Q: The target is a DNA-binding transcriptional regulator of the Lrp family, or one domain of it: MKAIFVMIKCEMGAAYRVAREMADGIPELSEMHSTSGQYDLLGKFYLEPDQDIGLFVVERVQGVPGVKDTYTLQTFNAFSGPRG

The starting design is a 63-residue minibinder: SSEPVEAFVSVFLEDNPDATPEEVKEEAKAFKEEYEQNEEVRDFVQRAYNAIIAKVEEAEANS

Predicted complex (target, then binder):
């Protein structure tokens, strides 16, 4: 498995509902955190090592009503490579 | 959880369990350089970087 973090910007007033809907509807979601600044939520998702991250984010995360924008952060690098 | 930065840092360290302190610092720098150009997440990225360095240096001091 590999972990990705997705910053999520929501429609005004929608962050709590979006977080709940993602928790109920996205099995890959492990943790959801409130954030400050330009984004409202940070979601931790566990994906399969060979899973297309971009496709997952577009189809599953951005597909939730009330999501306005996302930005993905990954932890792997040249020394460790993808975990999984 | 109490802090989104702490959640990210925990995973970052778990992803590098066998890395030396210096390797972890190099990984943290690479992460910061990759993402800091996006001004919308720059503050988060800087705080995550600082927290990783602090945890590594604290562990070095206590070993």
């Amino acid at each position: 498995m590999k972990a990705i973090f997705v910053m999520i910007k929501c429609e005004m007033g929608a962050a709590y509902r979006v977080a709940r809907e993602m928790a109920d509807g996205i099995p890959e979601l492990s943790e959801m955190h409130s954030t400050s600044g330009q984004y409202d939520l940070l979601g931790k998702f566990y994906l399969e090592p060979d899973q297309d991250i971009g496709l997952f984010v577009v189809e599953r995360v951005q597909g939730v009503p009330g999501v306005k924008d996302t930005y993905t952060l990954q932890t792997f690098n040249a020394f460790s490579g993808p975990r999984g | 959880s109490s802090e989104p930065v702490e959640a990210f840092v925990s995973v970052f360290l778990e992803d590098n369990p066998d890395a030396t302190p210096e390797e972890v610092k190099e990984e943290a720098k690479a992460f910061k350089e990759e993402y800091e150009q996006n001004e919308e997440v720059r503050d988060f990225v800087q705080r995550a970087y600082n927290a990783i360095i602090a945890k590594v240096e604290e562990a070095e001091a206590n070993s």

Where do they meet?

A: Mostly on the target's strands, where F5, L42, Y71 and L73 offer a hydrophobic surface. The binder covers it with helix 1, Y35 of helix 2, the following loop and F44 of helix 3. All structures and outcomes here are computed, not measured. Each step makes one swap in the baseline, the best design so far.

Q: Could V to D at position 41 cost the binder some of its grip?

A: Yes, the predicted grip loosens greatly, and the starting design remains the baseline. In the loop, V41 rests against the target's Y39 and Y71. With aspartate, no reliable bound arrangement emerges, perhaps because a charged group is costly to bury against aromatic rings.

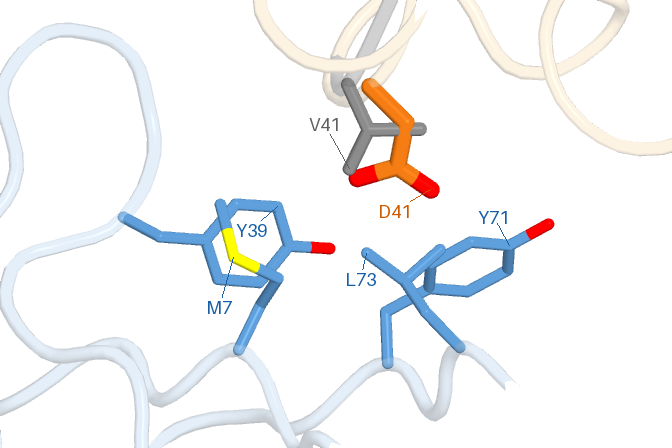
V to D at position 41, overlaid on the earlier pose, with the old side chain gray, the new one orange and target M7, Y39, Y71 and L73 blue. These views use one predicted model apiece and draw its polar contacts as dashes; the text counts only contacts that most of the models share.

Q: Is binding diminished with E to R at position 40?

A: Yes, predicted binding is greatly diminished, so E40 stays. This loop glutamate lies against the target's Q38 and Y39, hydrogen-bonds to Y39 and sits near the similarly charged D69. Arginine keeps the packing and forms a salt bridge with D69, but loses the hydrogen bond. The charge pairing looks attractive, so these contacts do not readily explain the drop.

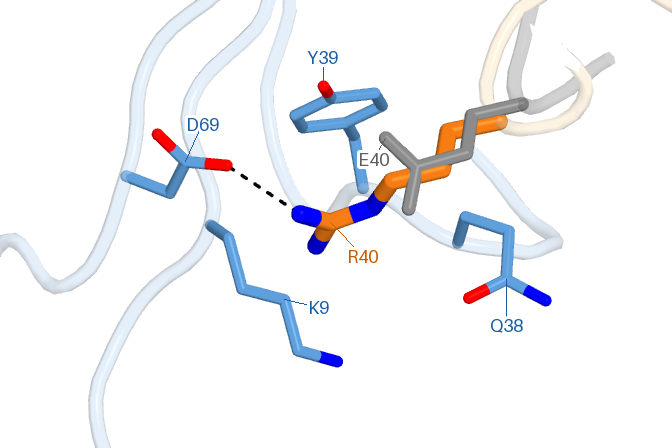
E to R at position 40, with target K9, Q38, Y39 and D69.

Q: Does D to E at position 15 weaken or strengthen the association?

A: It strengthens the modelled association, and E15 joins the baseline. In helix 1, D15 hydrogen-bonds to the target's T75 and engages R83 through packing, a salt bridge and a backbone hydrogen bond. Glutamate keeps only the T75 bond. Its extra carbon may place the acid more comfortably, though the contacts alone do not account for the gain.

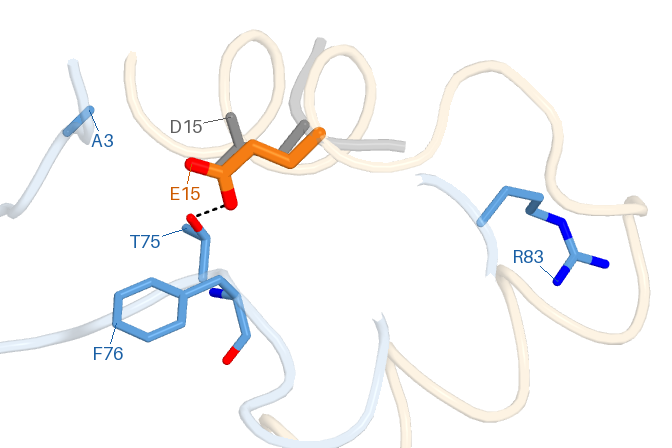
D to E at position 15, with target A3, T75, F76 and R83.

Q: Does E to Y at position 3 strengthen the binder's hold?

A: No, computed binding gets weaker, and the swap is dropped. Either residue, early in helix 1, only grazes the target's H33, so the ring finds little to cover. The binder's E15 gains packing against target T75, leaving the loss unexplained.

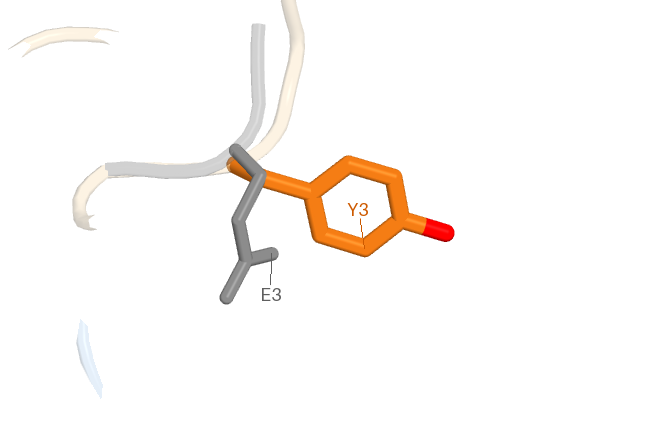
E to Y at position 3, with no target residue near enough to draw.

Q: Could E to D at position 40 loosen the grip?

A: No, the expected grip stays about as before, and the baseline keeps E40. There, the glutamate also has a salt bridge to the target's K9. The shorter aspartate gives up that bridge and the Y39 hydrogen bond, but escapes D69 and still touches Q38 and Y39. The binder's F44 also picks up target M7, so losses and gains may cancel.

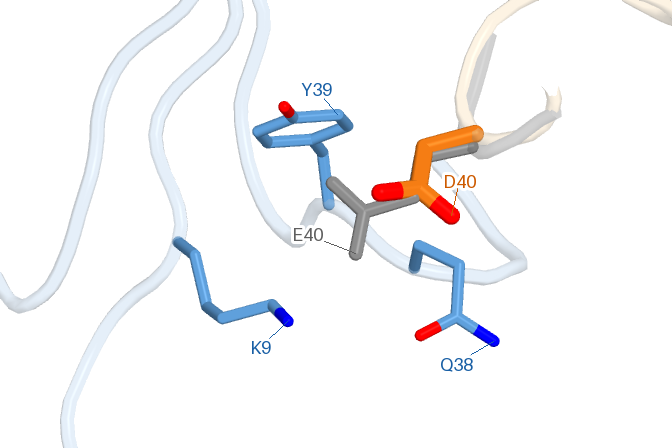
E to D at position 40, with target K9, Q38 and Y39.

Q: Is binding diminished in the variant with E to I at position 40?

A: Yes, severely in the prediction, so the swap is discarded. Where glutamate engages the target's K9, Q38 and Y39, isoleucine leaves the binder without a dependable placement. A side chain that branches next to the backbone may suit this loop poorly.

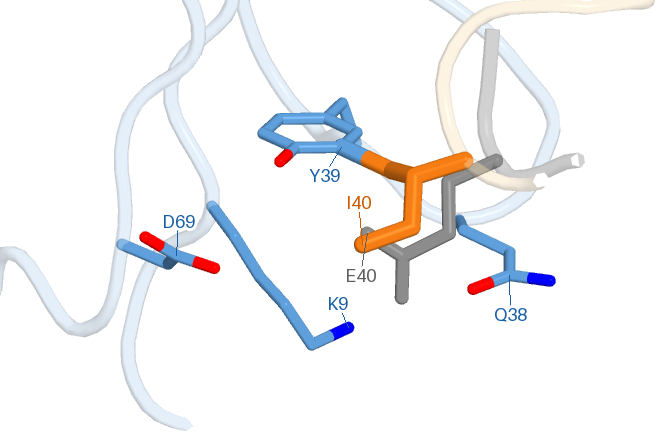
E to I at position 40, with target K9, Q38, Y39 and D69.

Q: Does E to A at position 40 weaken or strengthen the association?

A: It is predicted to do neither, and the baseline stands. Like aspartate, alanine loses the polar contacts but still meets the target's Q38 and Y39, while binder F44 gains target M7. The acid therefore seems dispensable, which suggests that arginine and isoleucine suffer from something they add, such as bulk or an awkward shape.

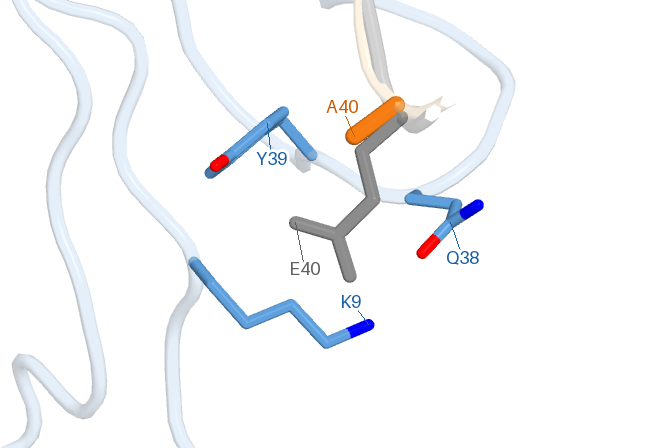
E to A at position 40, with target K9, Q38 and Y39.

Q: Does F to V at position 8 strengthen how the binder holds on?

A: Yes, predicted binding strengthens, and V8 is carried forward with E15. From helix 1, F8 touches the target's F5 and T75, whereas valine touches only F5. However, the binder's A7 now reaches F5 too, and its E15 gains a salt bridge to target K44 and a hydrogen bond to Y46. The smaller side chain plausibly lets the helix settle better.

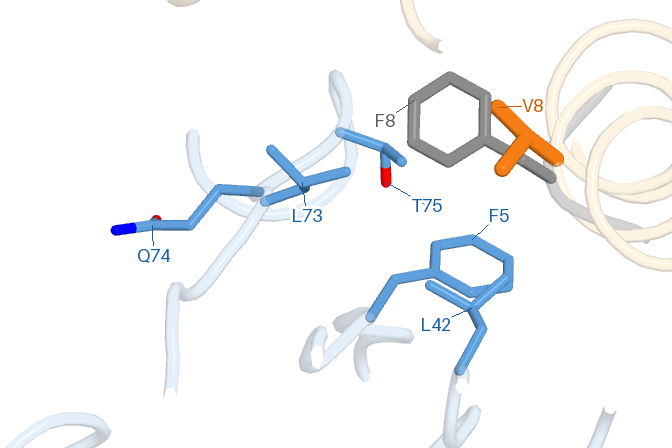
F to V at position 8, with target F5, L42, L73, Q74 and T75.

Q: Could V to F at position 11 cost the binder some grip?

A: Yes, the modelled grip loosens sharply, so V11 stays. In the current baseline, this helix 1 valine nestles against the target's F5, T75 and F76. Phenylalanine trades F76 for A3. Binder E34 gains target F76, but A7 loses target F5, F12 loses F76, and E15 loses its bridge to K44. The ring probably crowds its neighbours out of place.

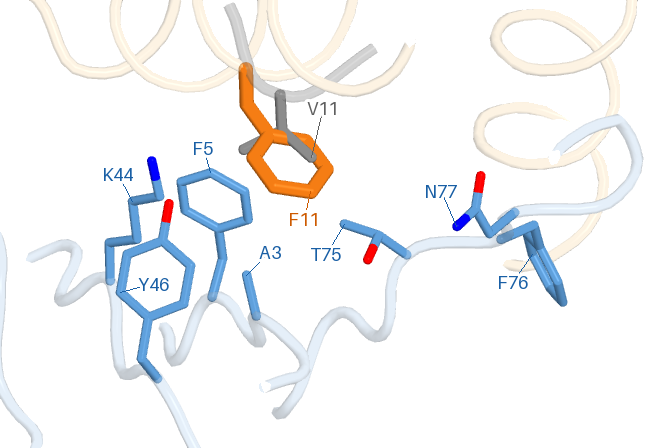
V to F at position 11, with target A3, F5, K44, Y46, T75, F76 and N77.

Q: Is binding diminished by P to T at position 4?

A: Yes, computed binding is diminished, and P4 is retained. Near the start of helix 1, proline sits against the target's H33, T35 and L42. Threonine misses T35, while binder A7 loses H33 and binder E40 parts from both K9 and D69 of the target. The rigid proline ring may help seat this end of the helix.

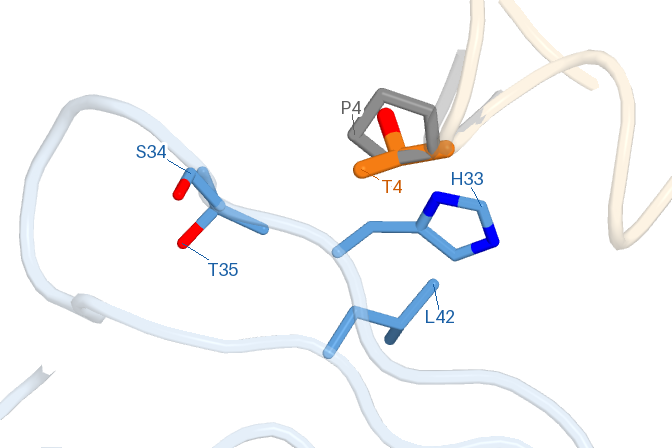
P to T at position 4, with target H33, S34, T35 and L42.

Q: Does V to A at position 11 weaken or strengthen the association?

A: It weakens the predicted association, so valine stays. Alanine keeps the target's F5 but falls short of T75 and F76, and binder A7 loses F5. With phenylalanine faring far worse than valine, the position appears to want a medium-sized hydrophobic side chain.

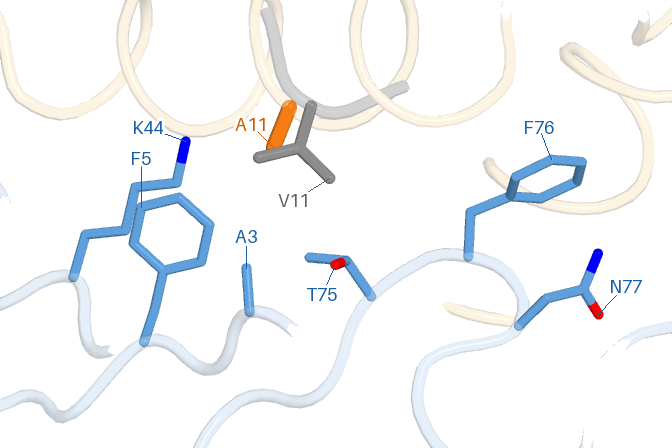
V to A at position 11, with target A3, F5, K44, T75, F76 and N77.

Q: Does E to G at position 27 strengthen the hold?

A: No, expected binding stays roughly where it is, and the swap is not kept. In helix 2, E27 leans on the target's F76, whereas glycine merely brushes A78. Binder F12 and N16 switch from target F76 to F79, which binder A19 also meets. One aromatic contact may stand in for another.

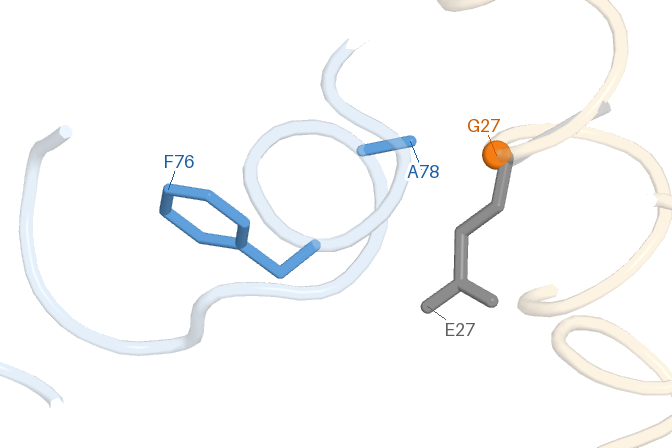
E to G at position 27, with target F76 and A78.

Q: Could E to Q at position 23 cost any grip?

A: No, the computed grip is much as before, and E23 remains. Neither residue makes lasting contact with the target from this spot in helix 2, which is probably why removing the charge matters little.

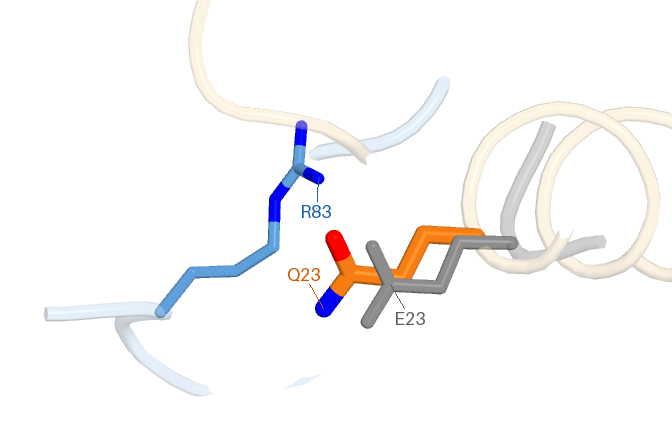
E to Q at position 23, with target R83.

Q: Is binding diminished with I to V at position 53?

A: No, it is predicted to be about the same, and the baseline is unchanged. This helix 3 position has no persistent target contact before or after, and the binder seems to tolerate losing one carbon there.

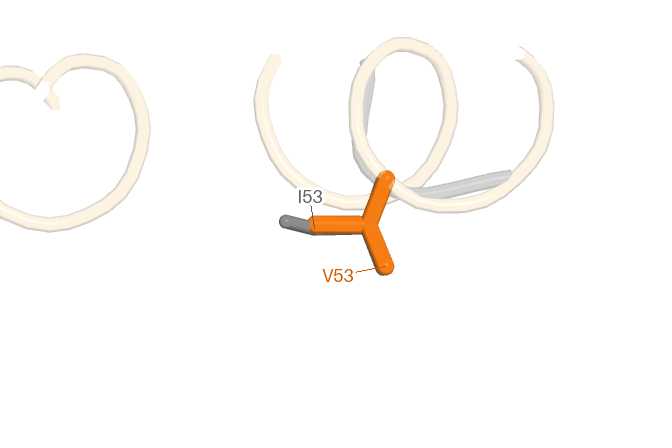
I to V at position 53, with no target residue near enough to draw.

Q: Does F to L at position 31 weaken or strengthen the association?

A: It greatly weakens the modelled association, so F31 stays. In the baseline, its ring reaches from helix 2 onto the target's L73 and Q74. Leucine only skims Q74 and T75. In the binder's loop, E40 also loses its bridge to target K9, and V41 loses target M7. Hydrophobic character alone seems insufficient without the ring's reach and flat face.

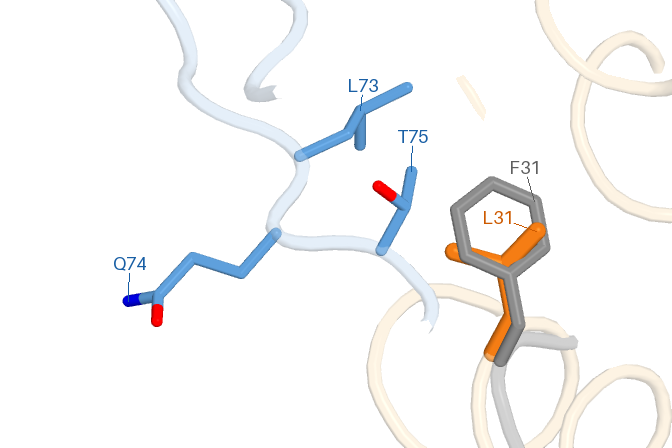
F to L at position 31, with target L73, Q74 and T75.

Q: Does F to N at position 31 strengthen the binder's hold?

A: No, predicted binding gets far weaker, and the swap is rejected. The small, polar asparagine meets the target's F76 instead of L73 and Q74, and the binder shifts position. Its A48 gains target F76, but F12 loses target T75, and E15 loses its bonds to K44 and Y46. Both swaps at position 31 suggest that the ring steadies the wider interface.

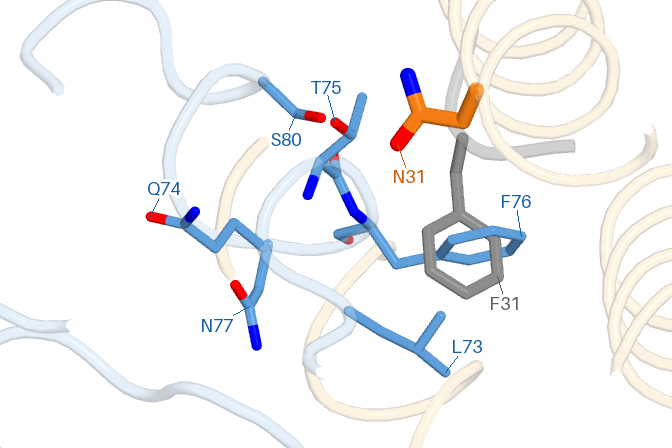
F to N at position 31, with target L73, Q74, T75, F76, N77 and S80.

Q: Which design comes out best overall?

A: The one with D to E at position 15 and F to V at position 8. Its interface is confidently modelled, and it is predicted to bind far better than the start. Its sequence is: SSEPVEAVVSVFLEENPDATPEEVKEEAKAFKEEYEQNEEVRDFVQRAYNAIIAKVEEAEANS

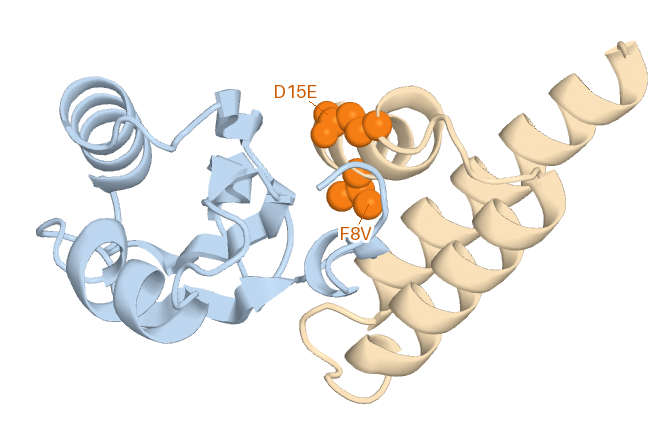
The whole final complex, with the target pale blue, the binder pale orange and the changed side chains, V8 and E15, as orange spheres.

Q: What does this target want from a binder?

A: The predictions favor hydrophobic side chains of well-matched size. In helix 1, that means proline at 4 against the target's H33, T35 and L42, and valines at 8 and 11 over its F5. Glutamate at 15 adds polar links to target K44 and Y46. Phenylalanine at 31 covers target L73 and Q74, and valine at 41 meets M7, Y39 and Y71. The binder's aromatic F12, Y35 and F44 also line the interface, though no swap tests them.

The predictions disfavor phenylalanine at 8 or 11, alanine at 11, threonine at 4, tyrosine at 3, leucine or asparagine at 31, and aspartate at 41. Position 40 accepts glutamate, aspartate or alanine, but not arginine or isoleucine, while the swaps at 23, 27 and 53 change little. Overall, a side chain that lets its neighbours keep their contacts seems worth more than extra bulk or one promising charge pair.